The target is a bacterial plasmid stabilization system protein.

Target sequence: MKYEFHPAALQEYAEAVEFFAQKDRHQDFIDIIESSIFRVISAPERWPVVQGEIRRYLTPKFSYAILYRVFSDRVVIAAVMSCRRDPNYWQDRLES

Starting nanobody, numbered sequentially: EVQLVESGGGLVQPGGSLRLSCAASGFNFLLSEMSWVRQAPGKGLEWIGRISVGSYTKYNPSLKSLVTISRDNSKNTLYLQMNSLRAEDTATYYCAKAPDGVFTVDPGVGDLDYWGQGTTVTVSS

Co-folded model of the target and the binder:
């Protein structure tokens, strides 16, 4: 099973890592995000659909959400979103 | 520009140990999956192992007990520790990078898009 990031999601992830690096917490954040993605791809349809075909996984730490869509051969990460953000800003990323 | 520069190769006696380094620049090393690959003289490419973004490692089963991959994200450096070296471990060792934003749980040489020039390890008495 492959997974990939929408370019905007990868940028969000990189920015979040940089933010947490200033607090020396970036390794813990990376571990949480990566372990969360591995849980998603091991059972991609386990977490609820929140809009269209986009599903949301809430991370156990840091108050982040992973928004993703399941394809036949891969999972695409649509957002690595702080729960403090507008929950709808990502809606156009995987349309069409 | 992506650059991967391996170092630490050389001549070592059988039973010896060696640590190879790979200095990375021109990309976000912290968010990249990295691999080590080797090629013995006259042989094909042999995938050694991969270290993920979160430092999870996966190794070629035939090499698992002989190698350890680690990374130092503060120095943008990938490491390969090799122990109990044998003559058959004589090879050119390459550091390699997976494409940005595309990852796999079953990595191999076909999933790598940037390669270093390699460092040569010779195991000989």
């Amino acid at each position: 099973m492959k997974y990939e990031f929408h370019p905007a999601a990868l940028q969000e992830y990189a920015e979040a890592v940089e933010f947490f690096a200033q607090k020396d917490r970036h390794q813990d954040f990376i571990d949480i995000i990566e372990s969360s993605i591995f849980r998603v791809i091991s059972a991609p349809e386990r977490w609820p659909v929140v809009q269209g075909e986009i599903r949301r996984y809430l991370t156990p730490k840091f108050s982040y959400a992973i928004l993703y869509r399941v394809f036949s051969d891969r999972v695409v990460i649509a957002a690595v979103m702080s729960c403090r953000r507008d929950p709808n800003y990502w809606q156009d990323r995987l349309e069409s | 520009e992506v650059q991967l520069v391996e170092s630490g190769g050389g001549l070592v006696q059988p039973g010896g140990s060696l640590r190879l380094s790979c200095a990375a620049s021109g990309f976000n090393f912290l968010l990249s999956e990295m691999s080590w690959v080797r090629q013995a003289p006259g042989k094909g490419l042999e995938w050694i192992g991969r270290i993920s973004v979160g430092s999870y490692t996966k190794y070629n089963p035939s090499l698992k007990s002989l190698v350890t991959i680690s990374r130092d994200n503060s120095k943008n450096t990938l490491y390969l520790q090799m122990n109990s070296l044998r003559a058959e471990d004589t090879a050119t060792y390459y550091c390699a990078k997976a494409p940005d934003g595309v990852f796999t749980v079953d990595p191999g040489v076909g999933d790598l898009d940037y390669w270093g020039q390699g460092t040569t390890v010779t195991v000989s008495s």

All structures and mutation effects here are inferred from computational predictions, not measured.

## Design 1: position 54

With binder glycine 54 changed to lysine, the nanobody is predicted to bind worse than the starting design. Gly54, in CDR2, hydrogen-bonds through its backbone to Glu34 on a target helix. The lysine variant has no reliable placement on the target, so its contacts cannot explain the loss.

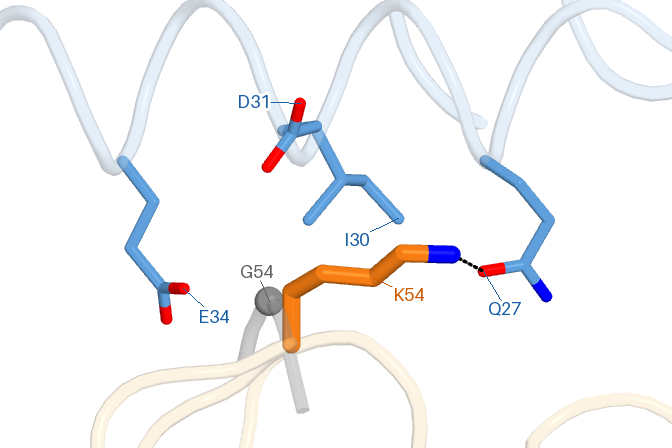
Glycine 54 to lysine, with the old residue gray, the new one orange, and target Gln27, Ile30, Asp31 and Glu34 blue. Each close-up shows one of several predicted models, with close polar atoms joined by dashes; the text goes by what most predictions agree on, which may be fewer bonds.

## Design 2: positions 28, 33 and 56

Mutating asparagine 28 to threonine, glutamate 33 to glycine and tyrosine 56 to proline gives a lower estimated affinity than the start. In the original CDR1, Asn28 only grazes target Ala14 and Glu33 has no stable partner, while Tyr56 in CDR2 rests against target Glu34 and Phe38. Proline removes that ring and restricts the backbone, which may disturb CDR2, but the new pose is uncertain and any of the mutations could contribute.

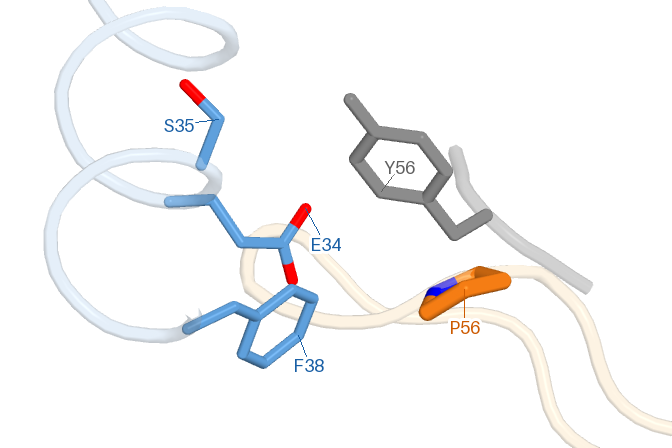
Tyrosine 56 to proline, overlaid on the earlier pose near target Glu34, Ser35 and Phe38.

## Design 3: positions 31, 56 and 103

With leucine 31 to glutamate, tyrosine 56 to phenylalanine and phenylalanine 103 to asparagine applied to the start, binding is expected to weaken. Binder Leu31 originally sits against target Tyr13 and Ala14. Phe103, in CDR3, lies against target Tyr3 and Phe5 and pairs its backbone with Tyr3.

No convincing complex emerges. Making two hydrophobic contact residues polar plausibly costs more than removing the hydroxyl of Tyr56, though the effects are not separated.

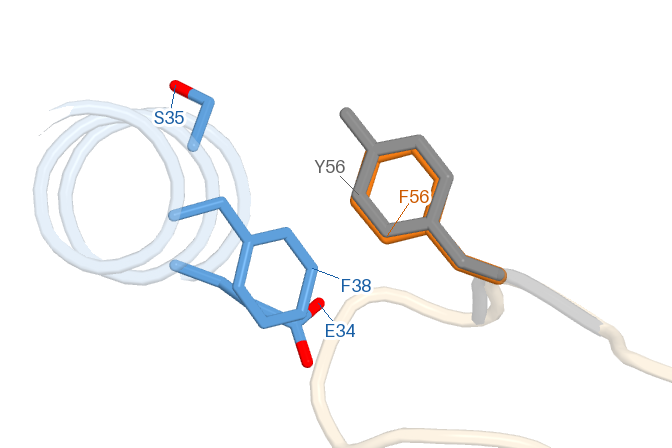
Tyrosine 56 to phenylalanine, overlaid on the earlier pose beside target Glu34, Ser35 and Phe38.

## Design 4: positions 30, 101 and 103

Carrying leucine 30 to threonine, glycine 101 to valine and phenylalanine 103 to tyrosine, the nanobody is predicted to bind worse than the start. Binder Leu30 originally contacts target Val17, His26 and Ile30, and Gly101 shares a backbone hydrogen bond with target Phe5. Threonine offers less hydrophobic surface, and branched valine might hinder strand pairing, but without a dependable pose both explanations are tentative.

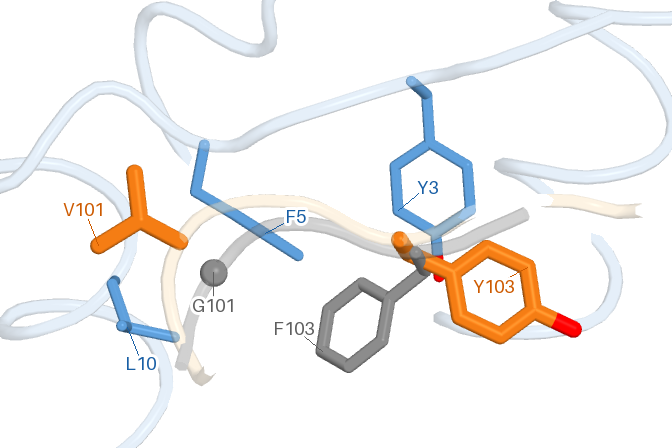
Phenylalanine 103 to tyrosine and glycine 101 to valine, with target Tyr3, Phe5 and Leu10.

## Design 5: position 30

The leucine 30 to glutamate variant has a lower estimated affinity than the start. Its placement is unresolved, but the old contacts suggest a reason: a carboxylate is costly to strip of water and is a poor substitute for leucine beside target Val17 and Ile30.

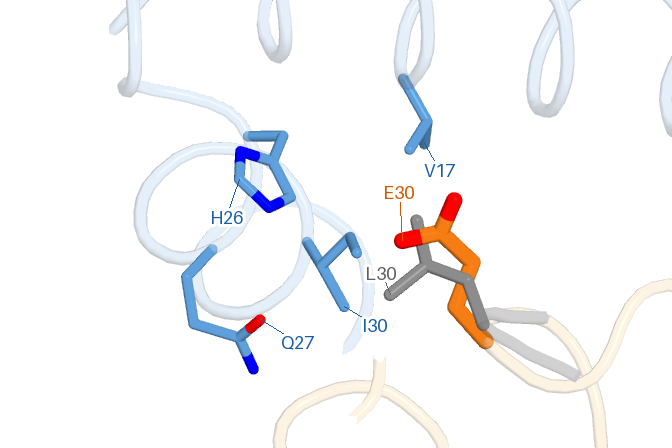
Leucine 30 to glutamate, with target Val17, His26, Gln27 and Ile30.

## Design 6: positions 54 and 101

Changing glycine 54 to leucine and glycine 101 to tyrosine reduces predicted binding relative to the start. The glycines bond through their backbones to target Glu34 and Phe5, respectively. Added bulk might alter either loop, but the modelled complex is too uncertain to say which.

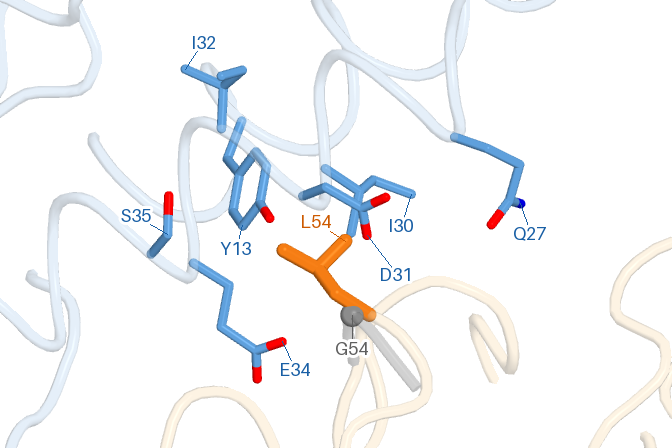
Glycine 54 to leucine, overlaid on the earlier pose near target residues including Ile30, Asp31 and Glu34.

## Design 7: position 54

With glycine 54 changed to arginine, the nanobody is predicted to bind better than the start, making this the best design so far. In place of glycine's backbone bond, Arg54 forms a salt bridge with target Asp31 and lies along Glu34. Binder Leu31 gains contact with target Val17 and Ile30, and binder Val53 with Glu34. Meanwhile, binder Ser52 loses its hydrogen bond to Glu34, and Leu30 and Tyr56 let go of target Val17 and Phe38, respectively.

A positive side chain suits this acidic patch, but lysine did not help, so arginine's reach and broad guanidinium group may matter beyond charge alone.

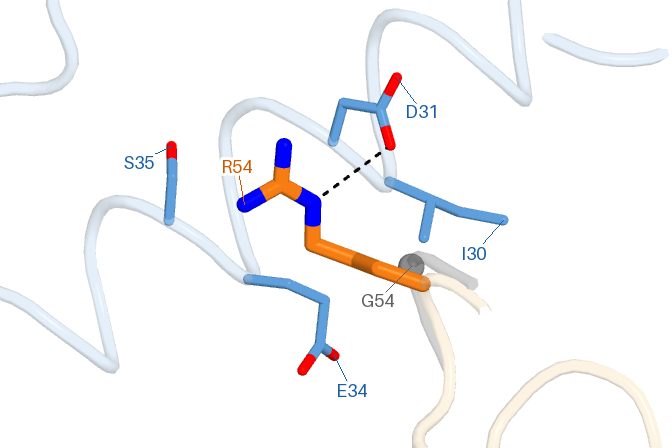
Glycine 54 to arginine, with target Ile30, Asp31, Glu34 and Ser35.

## Design 8: positions 30, 31 and 54

Mutating leucine 30 to asparagine, leucine 31 to tryptophan and arginine 54 to tyrosine puts estimated affinity far below that of the best design so far. Tyrosine cannot keep the salt bridge to target Asp31, asparagine is a polar neighbor for target Ile30, and tryptophan may crowd the surface around target Tyr13 and Ala14. There is no trustworthy pose to distinguish these possibilities.

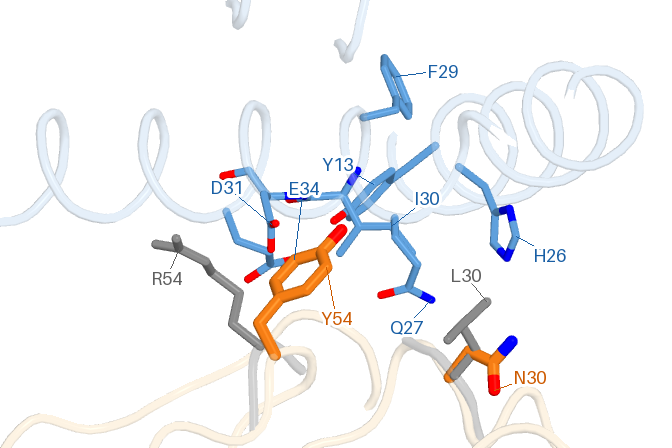
Arginine 54 to tyrosine and leucine 30 to asparagine, overlaid on the earlier pose near target residues including His26, Ile30, Asp31 and Glu34.

## Design 9: positions 54, 56 and 104

With arginine 54 to alanine, tyrosine 56 to arginine and threonine 104 to valine applied, predicted binding improves on design 7, and all three carry forward. Tyr56 had no lasting contact in that design, whereas Arg56 bridges to both target Asp31 and Glu34. Ala54 nestles against Glu34, which now hydrogen-bonds to binder Ser52 and the backbones of Val53 and Ala54. Val53 shifts its packing to target Ile30.

In CDR3, Val104 leans on target Lys2, which threonine only brushed. Moving the arginine plausibly lets salt bridges and hydrogen bonds coexist, although valine may share the credit.

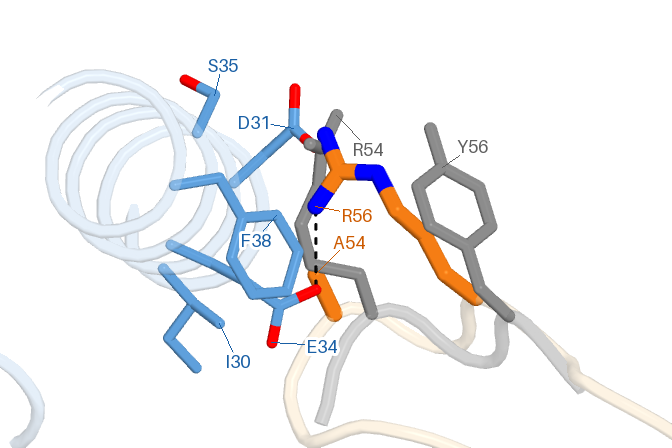
Arginine 54 to alanine and tyrosine 56 to arginine, with target Ile30, Asp31, Glu34, Ser35 and Phe38.

## Design 10: positions 101 and 102

Carrying glycine 101 to histidine and valine 102 to leucine, the nanobody is expected to bind worse than design 9. His101 keeps the backbone bond to target Phe5, and Leu102 makes fuller contact with target Lys2 and Glu4 than valine did. However, binder Val105 stops packing against target Met1, so the larger residues may change how CDR3 lies along the strand.

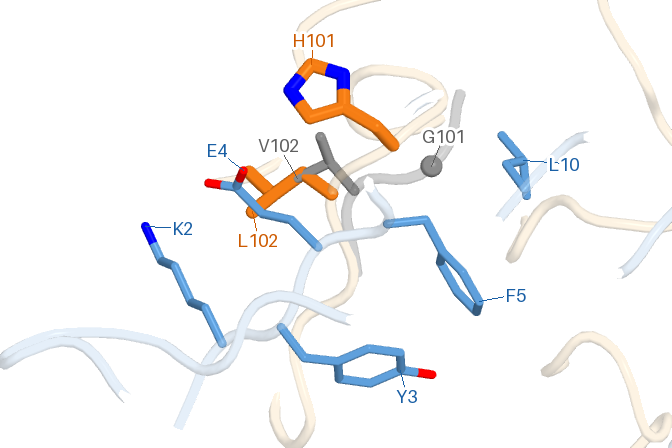
Glycine 101 to histidine and valine 102 to leucine, with target Lys2 through Phe5 and Leu10.

## Design 11: positions 53, 103 and 104

Mutating valine 53 to histidine, phenylalanine 103 to tryptophan and valine 104 to tyrosine gives a far lower estimated affinity than design 9. His53 retains contact with target Ile30 and hydrogen-bonds to Tyr13 and Glu34, while Trp103 and Tyr104 keep their predecessors' partners. Binder Arg56 gains target Ser35, but Ala54 loses its backbone bond to Glu34. These contacts hardly explain so large a drop, though fitting three larger side chains may cause strain.

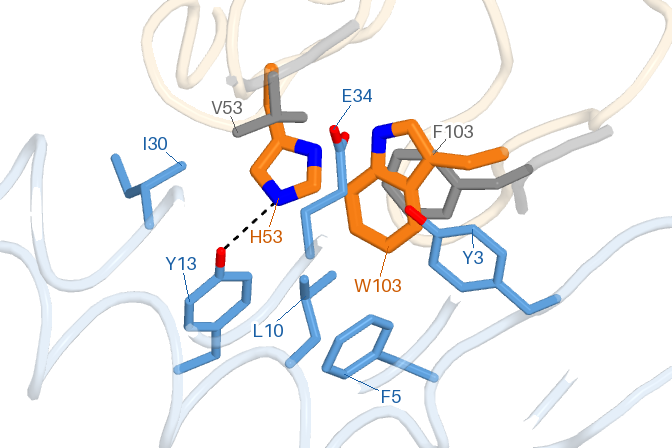
Valine 53 to histidine and phenylalanine 103 to tryptophan, with target Tyr3, Phe5, Leu10, Tyr13, Ile30 and Glu34.

## Design 12: positions 54, 56 and 103

Changing alanine 54 to glycine, arginine 56 to lysine and phenylalanine 103 to tyrosine reduces predicted binding relative to design 9. Lys56 reaches target Glu34 but not Asp31. Gly54 keeps its backbone bond without alanine's packing, and binder Val53 loses target Ile30. Tyr103 preserves the old contacts, which points toward CDR2 as the cause without ruling out the added hydroxyl.

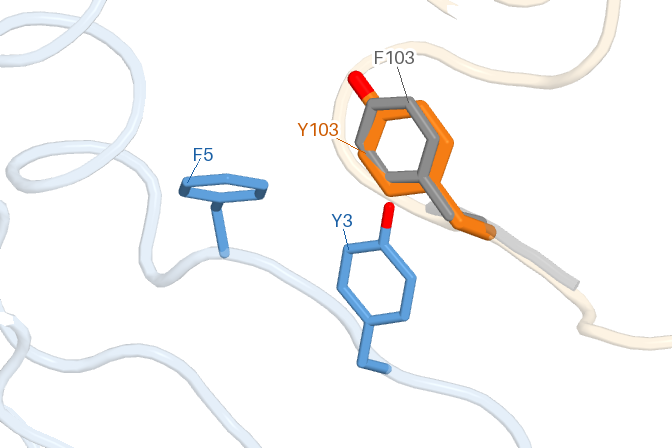
Phenylalanine 103 to tyrosine, with target Tyr3 and Phe5.

## Design 13: positions 33 and 58

With glutamate 33 to glutamine and lysine 58 to alanine in place, the nanobody is predicted to bind far better than design 9 and becomes the best design so far. Neither position consistently touches the target before or after, so direct contacts do not explain the gain. Both mutations remove a charge, which could affect longer-range electrostatics or loop conformation.

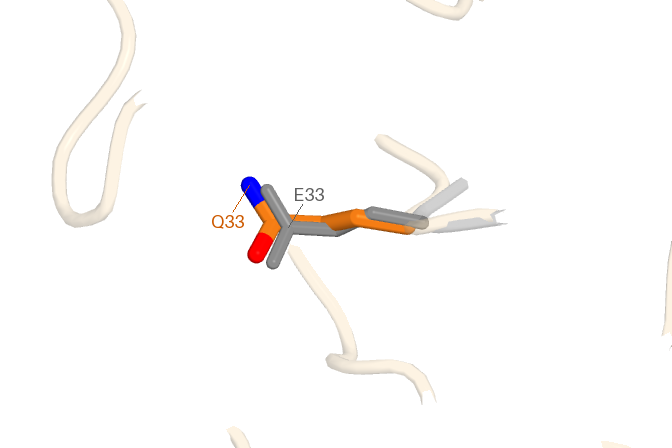
Glutamate 33 to glutamine, with no target residue close enough to draw.

## Design 14: positions 31 and 56

Mutating leucine 31 to isoleucine and arginine 56 to leucine lowers estimated affinity relative to design 13. Ile31 keeps target Tyr13 and Ala14 but trades Ile30 for Leu10. Binder Leu30 also loses target Ile30, while Ala54 gains target Asp31. Leu56 merely skims target Glu34 and Phe38 and cannot form arginine's salt bridges. Both the lost charge pairing and the shifted CDR1 packing could contribute.

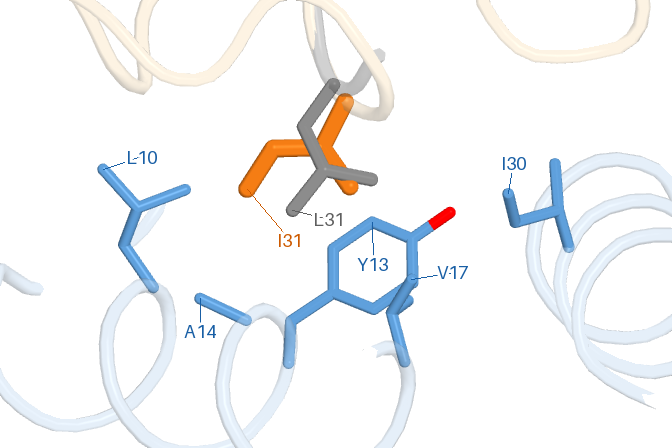
Leucine 31 to isoleucine, with target Leu10, Tyr13, Ala14, Val17 and Ile30.

## Design 15: position 58

With alanine 58 changed back to lysine, predicted binding is about the same as in design 13, and Ala58 stays. Neither residue engages the target, although binder Leu30 picks up target Val17. The reversion suggests that glutamate 33 to glutamine supplies most of design 13's gain, perhaps by easing repulsion from the target's acidic helix.

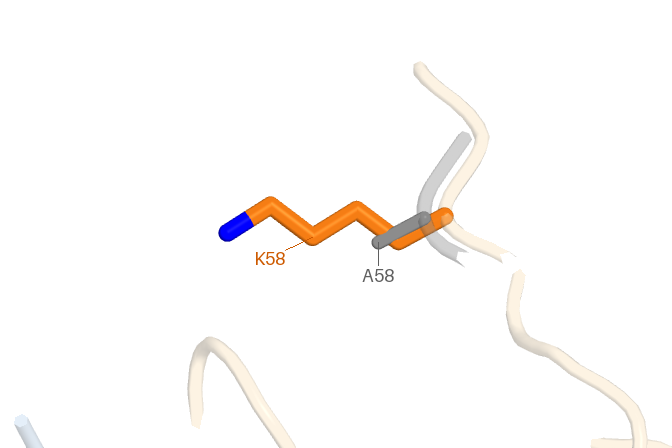
Alanine 58 to lysine, with no target residue near enough to show.

## Design 16: position 101

With glycine 101 changed to lysine, the nanobody is predicted to bind far worse than design 13. The backbone bond to target Phe5 survives and binder Val105 gains contact with target Phe38, so the contacts leave the drop unexplained. This position may need glycine's small size or backbone freedom, consistent with the losses in designs carrying valine, tyrosine or histidine here.

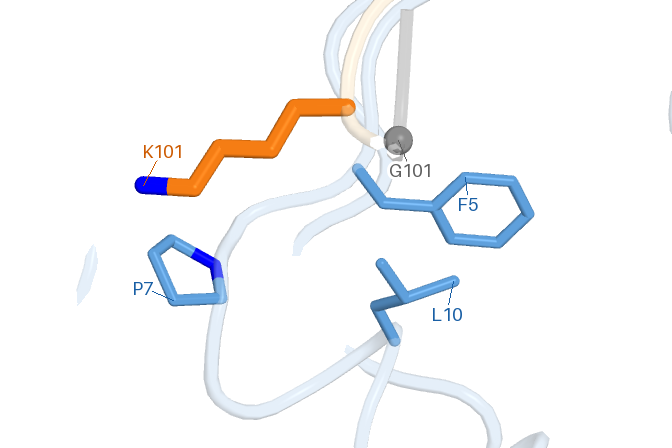
Glycine 101 to lysine, with target Phe5, Pro7 and Leu10.

## What the predictions favor

The best overall is design 13, predicted to bind far better than the start, with a confidently modelled interface. It carries glutamate 33 to glutamine, glycine 54 to alanine, tyrosine 56 to arginine, lysine 58 to alanine and threonine 104 to valine.

Final sequence: EVQLVESGGGLVQPGGSLRLSCAASGFNFLLSQMSWVRQAPGKGLEWIGRISVASRTAYNPSLKSLVTISRDNSKNTLYLQMNSLRAEDTATYYCAKAPDGVFVVDPGVGDLDYWGQGTTVTVSS

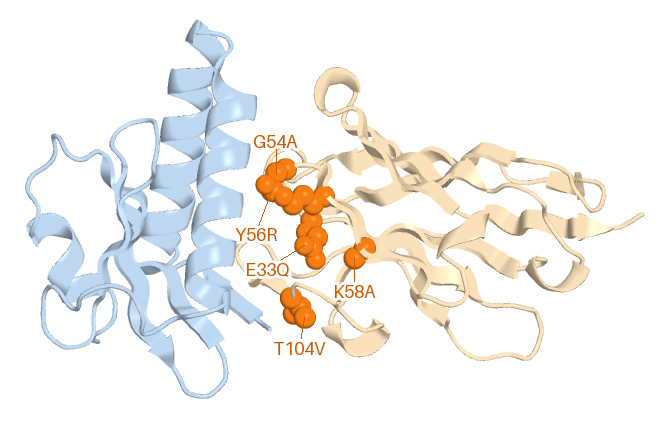
The final complex, with the target pale blue, the binder pale orange and the mutated side chains as orange spheres.

At the target's acidic Asp31 and Glu34, the predictions favor an arginine at binder position 56 that reaches both, with compact Ser52, Val53 and Ala54 hydrogen-bonding to Glu34. In CDR1, they favor leucines at 30 and 31 to cover target Tyr13, Ala14 and Ile30, and neutral glutamine over glutamate at 33. Position 58 accepts alanine or lysine.

CDR3 pairs with the target's N-terminal segment through backbone bonds from Gly101, Phe103 and Val105 to target Phe5, Tyr3 and Met1, respectively. The favored side chains are phenylalanine at 103 against the target's aromatic rings, and valines at 102 and 104 against target Glu4 and Lys2.

The clearest things to avoid are glutamate at binder position 30 and lysine at 54 or 101. Larger aromatics at 31, 53, 103 and 104 also appear disfavored, though that evidence comes only from combined mutations.